Binder design exercises with an Imm8 family immunity protein

The target is an Imm8 family immunity protein from the Telluria group.

Target sequence: MKAELKSLDLSSSTAFEDYRPENALNFGIYVTATIGPLCETCGDLFQILVCSRIWFNHRTADGLLLDCRRFEFDGPYSYSTVVQKIKDFVADCEGGSWDELAKQLSIKTHWEFESYRM

Starting minibinder sequence: QPIELIVEKEKDKVIVYKLNGSLEKILEMENPEIVVKETKDRFKVSLQQGDTLIDLIYNKKKGYYKVFRYLI

Folding the sequences together gives this model.
């Protein structure tokens, strides 16, 4: 089973493709990804931290953050680079079931069901 | 059994309750900016005040919600 990135969205009213940080070298945002099985229209929600190295170092300077899952960038913010890096990560995941796939995706993202018990 | 979520806006704060047989307050934020995005199977309530972002994601079919709290 392969996964596919269906959409990327922000927590604000701004469309993700229109987002521009004030400082292209110091940015941090959370994006909500819809990721689901290839050839299906539905998916689960995954929260993704997209940030520059400088931004992340500032947020973790106090040593209070225990979760380091993120997509980190050294160069200036680029919407197309961010989207492509997320797509490439999703394309590299493969599993025997959706739950196995979602657990692989959770290496760098926060799956909506990662604390869910059945 | 599905869980209902109730978003209440008071004068100077927003409160989110969970209703599953009884009413339970699960989060509140003073004077947040609020964005709600809804799809067929989910809604996401985003609350932002200063550097704090709270995303509540509710799955309507499973009756399950997840709260994400971020420092931005």
């Amino acid at each position: 089973m392969k996964a596919e990135l269906k959409s990327l969205d922000l927590s604000s009213s701004t469309a993700f493709e229109d987002y521009r940080p004030e400082n292209a070298l110091n940015f941090g945002i959370y994006v909500t990804a819809t990721i689901g099985p290839l050839c299906e229209t539905c998916g689960d929600l995954f929260q993704i931290l997209v940030c520059s190295r400088i931004w992340f170092n500032h947020r973790t300077a106090d040593g209070l953050l225990l979760d380091c899952r993120r997509f980190e960038f050294d160069g200036p913010y680029s919407y197309s680079t961010v989207v492509q890096k997320i797509k490439d990560f999703v394309a590299d995941c493969e599993g025997g079931s959706w739950d196995e796939l979602a657990k692989q995706l959770s290496i760098k993202t926060h799956w909506e069901f990662e604390s869910y018990r059945m | 059994q599905p869980i209902e979520l109730i978003v209440e806006k008071e004068k100077d704060k927003v409160i989110v309750y969970k209703l599953n047989g009884s009413l339970e307050k699960i989060l509140e934020m003073e004077n947040p900016e609020i964005v709600v995005k809804e799809t067929k199977d989910r809604f996401k309530v985003s609350l932002q005040q200063g550097d704090t972002l709270i995303d509540l994601i509710y799955n309507k079919k499973k009756g399950y919600y997840k709260v994400f709290r971020y420092l931005i």

All structures and binding effects described here come from computer modelling, and none is a measurement.

Problem: The binder's Ile72, in the terminal loop, rests against target Tyr30, and its backbone hydrogen-bonds to target Arg59. What does I72V do?

Solution: Predicted affinity falls, so the starting design remains the template for the next variant. Valine still meets Tyr30, but the bond to Arg59 is gone. The smaller side chain may seat the chain end less well.

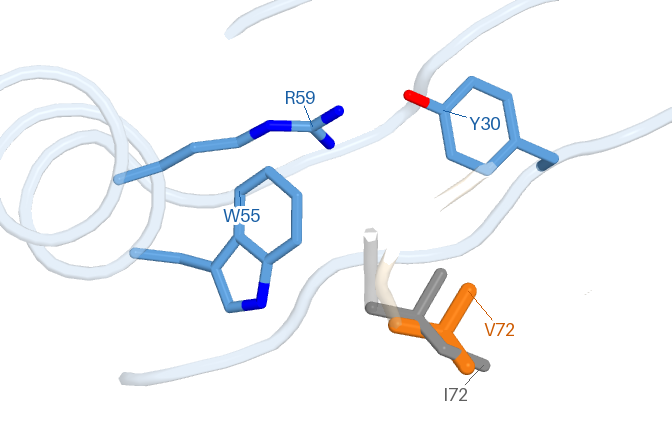
I72V beside target Tyr30, Trp55 and Arg59, with the old side chain gray, the new one orange and target residues blue. These views use one predicted model apiece and draw its polar contacts as dashes; the description keeps to bonds found in a majority of the models.

Problem: Binder Asp55 hydrogen-bonds to target Ser11 and Gln47, while Asn59 lies against target Phe113, Phe68 against target Gln47 and His110, and Ile72 against target Tyr30. How does D55R+N59L+F68Y+I72T fare?

Solution: It ranks far lower, and the model cannot place it reliably. Trading a short hydrogen-bond acceptor for a long, positive arginine at 55 is one plausible cause, though no substitution is isolated.

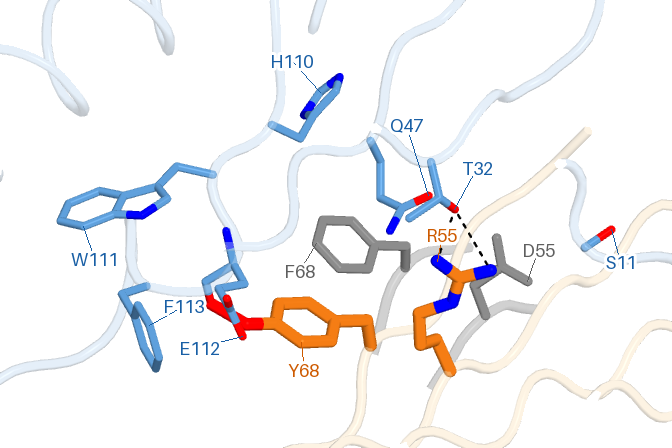
D55R and F68Y near target Ser11, Gln47 and His110.

Problem: Lys62, in a binder loop, leans on target Phe113 and Tyr116. Leu71, in the last strand, grazes target Trp55 and Arg59. What follows from K62I+L71I?

Solution: Predicted binding is stronger, and this becomes the template. Ile62 keeps both aromatic partners, and Ile71 also brushes target Leu64. An uncharged side chain may suit those rings better, while isoleucine generally favors strands. Either substitution could be responsible.

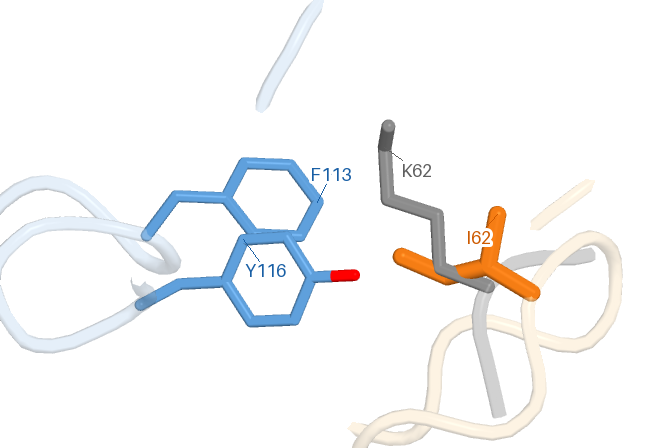
K62I with target Phe113 and Tyr116.

Problem: Binder Lys37 forms a salt bridge with target Asp9 and hydrogen bonds to the backbone of target Leu10 and Ser12. In the binder's last strand, Tyr64 contacts target Phe113 and Tyr116, and Phe68 contacts target Gln47 and His110. Where does K37S+Y64N+F68M rank?

Solution: It scores far below the template, with no dependable binding arrangement. Losing a charged anchor and aromatic surface together probably weakens separate parts of the interface.

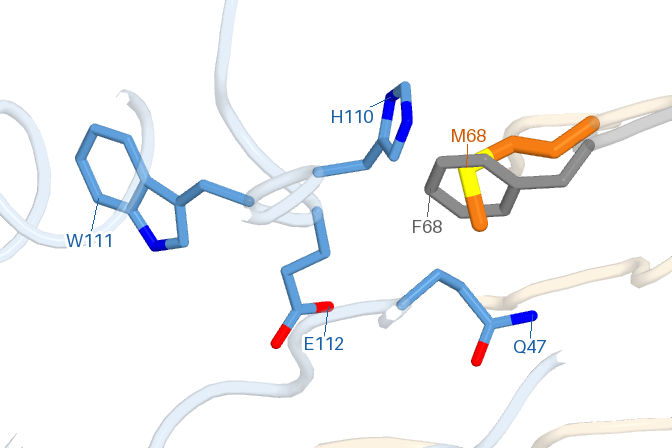
F68M near target Gln47, His110, Trp111 and Glu112.

Problem: Binder Lys37 reaches from its strand to target Asp9, Leu10 and Ser12. What is the effect of K37N alone?

Solution: This variant is a poorer predicted binder. Asn37 makes no lasting contact. Binder Lys44 also loses its bond to target Leu10, and binder Ile57 leaves target Gln47. Asparagine is polar but apparently lacks the necessary reach and charge.

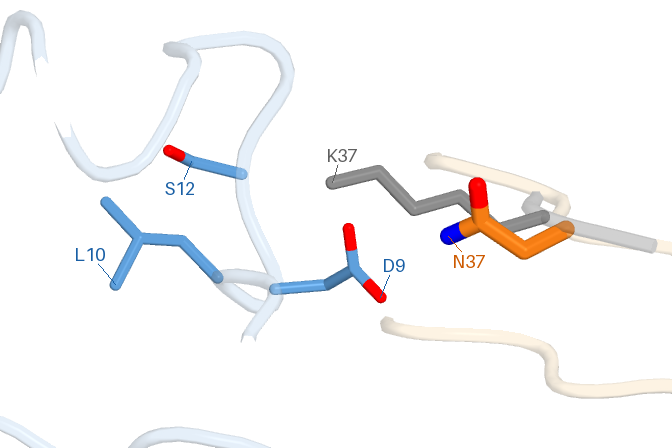
K37N with target Asp9, Leu10 and Ser12.

Problem: Tyr70, in the binder's last strand, sits against target Tyr30. How does Y70F, which removes its hydroxyl, compare?

Solution: Predicted affinity rises, and Phe70 joins the template. The ring now contacts target Gln47 as well as Tyr30, and binder Phe68 gains target Glu112. The hydroxyl had no steady hydrogen bond in the preceding template, so removing it may let the ring settle without burying an unpaired polar group.

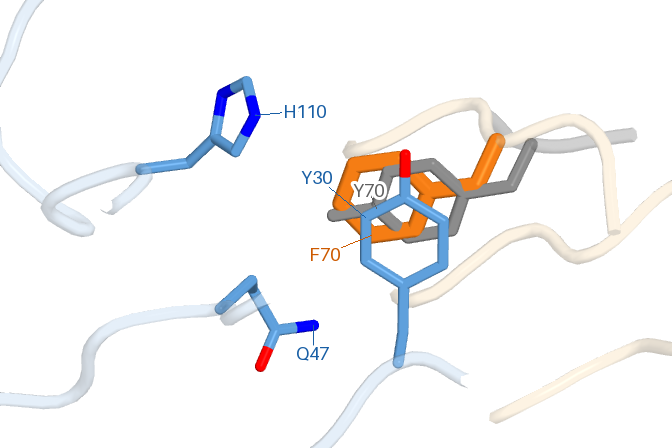
Y70F among target Tyr30, Gln47 and His110.

Problem: Val16, in the binder's second strand, has no regular contact with the target. What comes of V16I?

Solution: The ranking is essentially unchanged, and the template keeps valine. Ile16 makes no lasting contact either, as expected for a conservative substitution away from the interface.

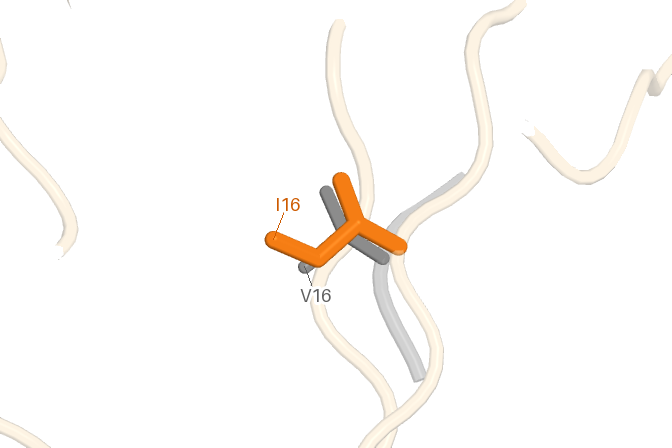
V16I, with no target residue close enough to draw.

Problem: Binder Arg42 forms salt bridges with target Asp44 and Glu112 and lies along target Leu45. Binder Ser46 meets target Ser11, Phe70 meets target Tyr30 and Gln47, and Ile71 skims target Tyr30, Trp55 and Arg59. What happens with R42W+S46L+F70Q+I71Y?

Solution: Predicted binding is much weaker, and the variant's position on the target is uncertain. Tryptophan cannot form arginine's salt bridges, and glutamine lacks the ring at 70. Both may matter, as may the added bulk elsewhere.

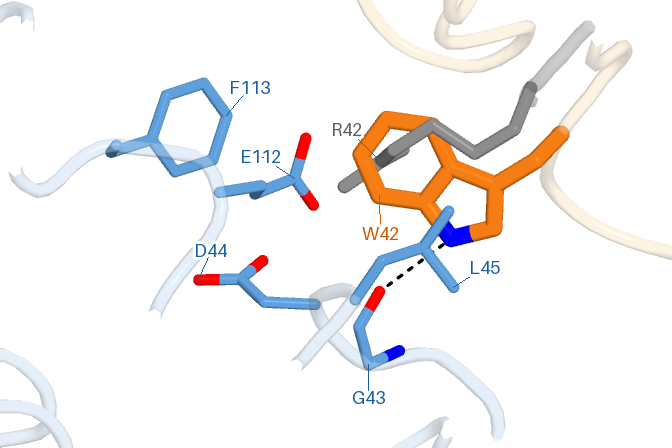
R42W near target Asp44, Leu45 and Glu112.

Problem: The binder's strand residues Glu10 and Phe43 and loop residue Asp51 all lack steady target contacts. How does E10K+F43I+D51N rank?

Solution: It ranks higher and becomes the template. The only new contact from these positions is a light one between Asn51 and target Arg59, which hardly explains the gain. A more positive binder might suit this acidic target, but that is conjecture.

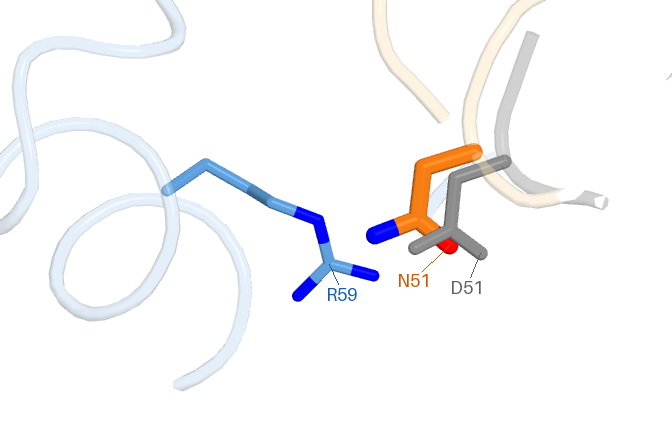
D51N beside target Arg59.

Problem: Lys44, on a binder strand, hydrogen-bonds to target Thr32 and the backbone of target Leu10. Binder Asn59 only grazes target Glu112 and Phe113. What does K44Y+N59G do?

Solution: Predicted affinity falls sharply, and no trustworthy complex emerges. A rigid tyrosine probably cannot reproduce lysine's hydrogen bonds, and glycine may loosen its strand. Their effects cannot be separated.

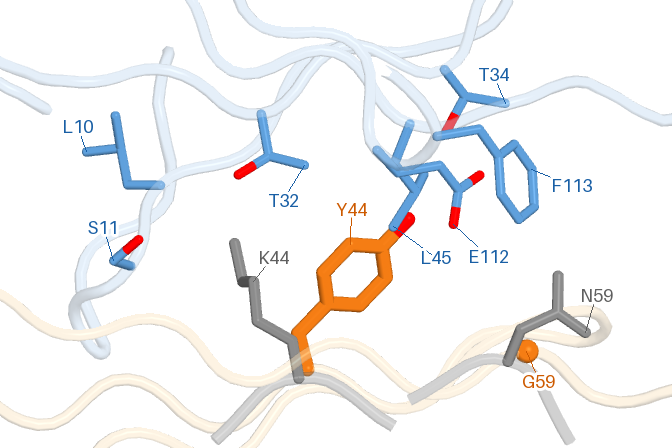
N59G and K44Y, overlaid on the template's pose, near target Leu10, Thr32, Glu112 and Phe113.

Problem: Binder Val35 rests on target Ser12, Asp55 hydrogen-bonds to target Ser11 and Gln47, and Phe70 contacts target Tyr30, Gln47 and His110. How does V35F+D55S+F70E compare?

Solution: It is a much poorer predicted binder. Phe35 spreads across target Ser11, Ser12 and Ser13, but Ser55 scarcely reaches its partners. Glu70 stays on Tyr30 and hydrogen-bonds to Gln47 while losing His110. Binder Lys37 loses its bonds to the target backbone, perhaps crowded by Phe35. Minor gains elsewhere apparently do not compensate.

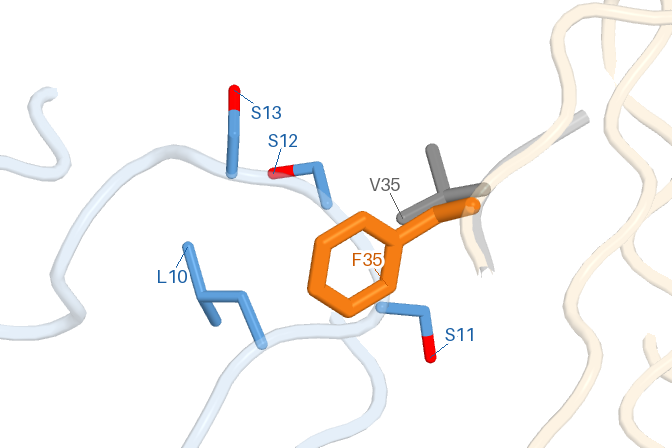
V35F along target Leu10, Ser11, Ser12 and Ser13.

Problem: Binder Glu4, Ile34, Gln48 and Val67 lie in strands, without sustained target contact. What results from E4K+I34L+Q48K+V67I?

Solution: The variant scores above the template and replaces it. None of the new residues holds a target contact, although binder Lys66 now nestles against target Ser115. The benefit seems indirect, perhaps through charge or the binder's internal packing.

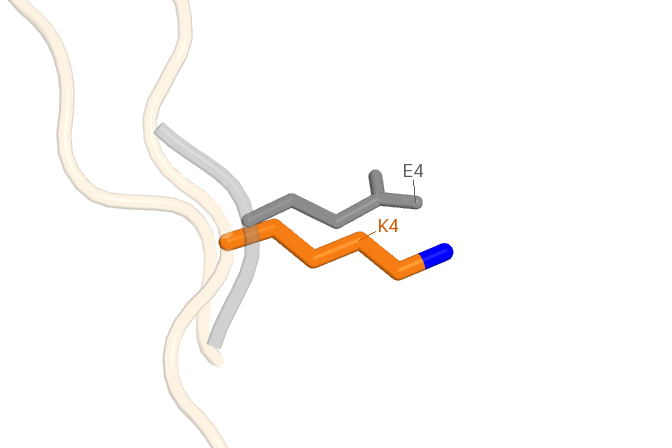
E4K, with no target residue near enough to show.

Problem: Binder Val35 touches target Ser12, and Lys66 lies against target Ser115 and hydrogen-bonds to it. What is the effect of V35A+K66N?

Solution: Predicted binding weakens. Ala35 retains Ser12, whereas Asn66 loses the hydrogen bond and only skims target Glu112 and Ser115. Shorter reach at 66 is a likely cause, though alanine may contribute.

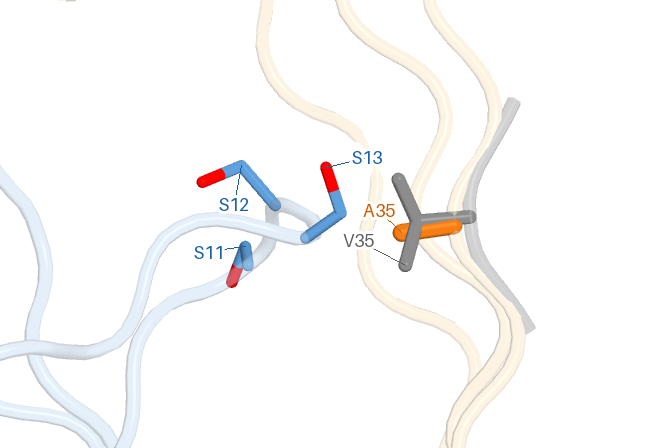
V35A beside target Ser11, Ser12 and Ser13.

Problem: Binder Phe70 fits against target Tyr30, Gln47 and His110. What does F70Y do in the present template?

Solution: Predicted affinity falls. Tyr70 keeps Tyr30 and Gln47 but loses His110. Binder Phe68 leaves target Glu112, and binder Lys66 shifts its packing from target Ser115 to Glu112. As in the earlier comparison, the hydroxyl seems to disturb the fit.

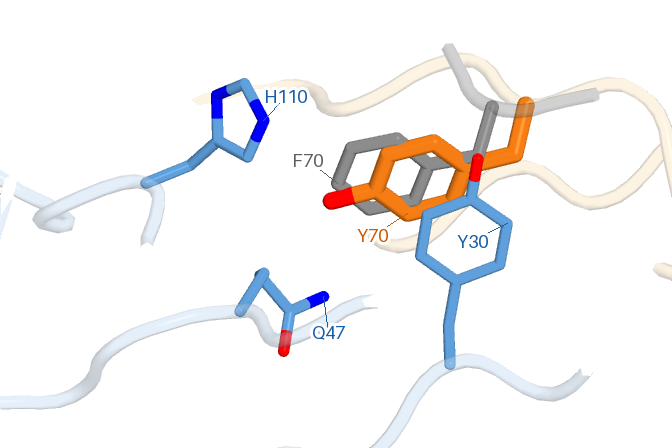
F70Y with target Tyr30, Gln47 and His110.

Problem: Binder Lys37 pairs with target Asp9 and bonds to the backbone of target Leu10 and Ser12. How does K37L fare?

Solution: It ranks lower, with Leu37 merely brushing Leu10. Since both asparagine and leucine fall short, the site probably needs a long side chain with a positive, hydrogen-donating tip.

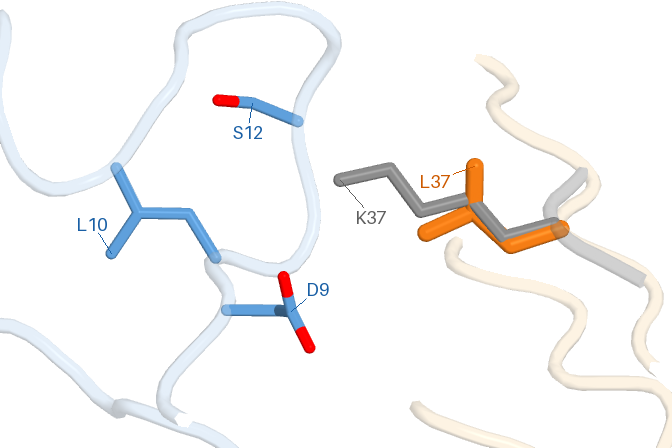
K37L near target Asp9, Leu10 and Ser12.

Problem: Binder Leu53 contacts target Ser11 and Tyr30, Asn59 grazes target Glu112 and Phe113, and Phe70 meets target Tyr30, Gln47 and His110. Where does L53V+N59R+F70K rank?

Solution: It scores far below the template. Arg59 of the binder gains salt bridges with target Asp44 and Glu112, but binder Arg42 loses its bridge to Asp44, suggesting competition. Val53 loses Tyr30, and Lys70 hydrogen-bonds to Gln47 but leaves His110. The new polar contacts seemingly cannot repay the lost packing.

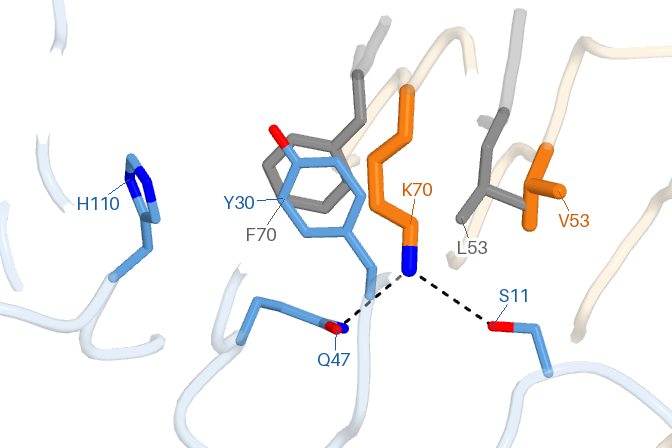
F70K and L53V near target Ser11, Tyr30, Gln47 and His110.

Problem: Binder Phe70 lies against target Tyr30, Gln47 and His110, and its neighbor Ile71 against target Leu64. What follows from F70Y+I71L?

Solution: Predicted binding is weaker. Tyr70 retains only Tyr30, while Leu71 gives up Leu64 for faint contacts with target Tyr30, Trp55 and Arg59. F70Y already ranks lower alone, so the part played by I71L is unclear.

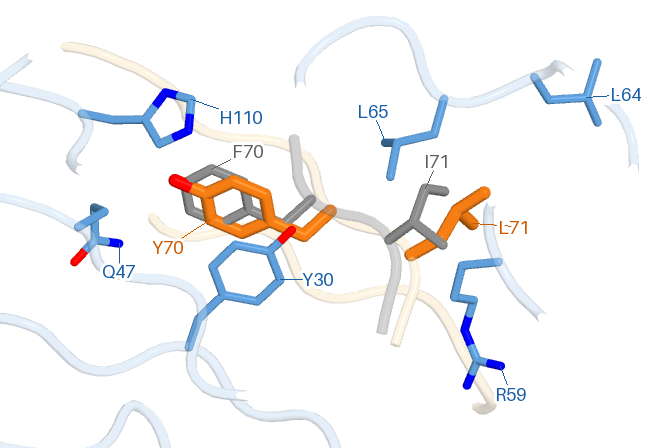
I71L and F70Y near target Tyr30, Gln47, Leu64 and His110.

Problem: Binder Tyr64 rests on target Phe113 and Tyr116, and Phe70 on target Tyr30, Gln47 and His110. How does Y64A+F70L compare?

Solution: Predicted affinity falls steeply. Ala64 contacts target Tyr116 and Met118 but loses Phe113, and Leu70 keeps only Tyr30. Binder Tyr65 gains a backbone bond to target Arg117, while binder Lys44, Leu53 and Ile57 lose contacts. Removing both rings probably lets the interface shift.

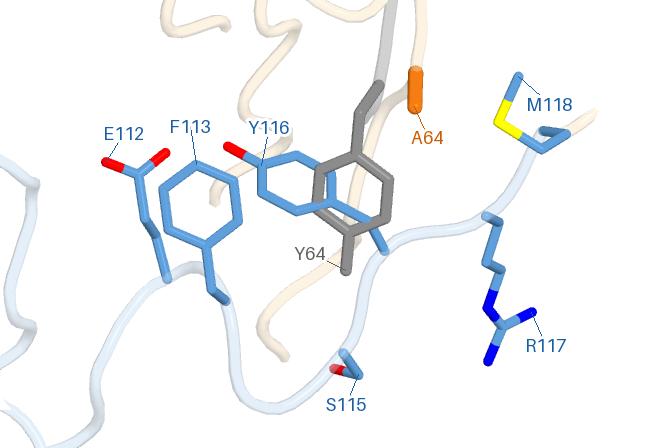
Y64A near target Phe113, Tyr116, Arg117 and Met118.

The best design carries K62I+L71I, Y70F, E10K+F43I+D51N and E4K+I34L+Q48K+V67I. It ranks far above the starting design, and its interface is predicted with confidence.

Final sequence: QPIKLIVEKKKDKVIVYKLNGSLEKILEMENPELVVKETKDRIKVSLKQGNTLIDLIYNKKIGYYKIFRFII

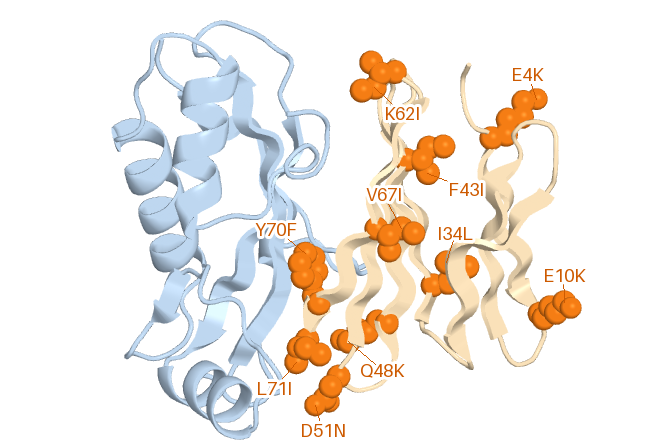
The final complex, with the target pale blue, the binder pale orange and side chains that differ from the start as orange spheres.

The predictions favor a binder sheet that combines polar anchors with hydrophobic packing. Single substitutions give the clearest preferences: lysine at 37 for the target's Asp9 and adjoining backbone, phenylalanine over tyrosine at 70 for target Tyr30, Gln47 and His110, and isoleucine over valine at 72.

Combined substitutions suggest, less directly, keeping binder Arg42 for target Asp44 and Glu112, and binder Lys44, Asp55 and Lys66 for their hydrogen bonds. They also favor aromatic rings at binder positions 64 and 68 and aliphatic side chains at 53, 62 and 71. Binder Ile57, never varied, covers target Leu45 and Gln47. The predictions argue against shortening or neutralizing the anchors, putting polar groups at 70, or replacing several interface residues at once.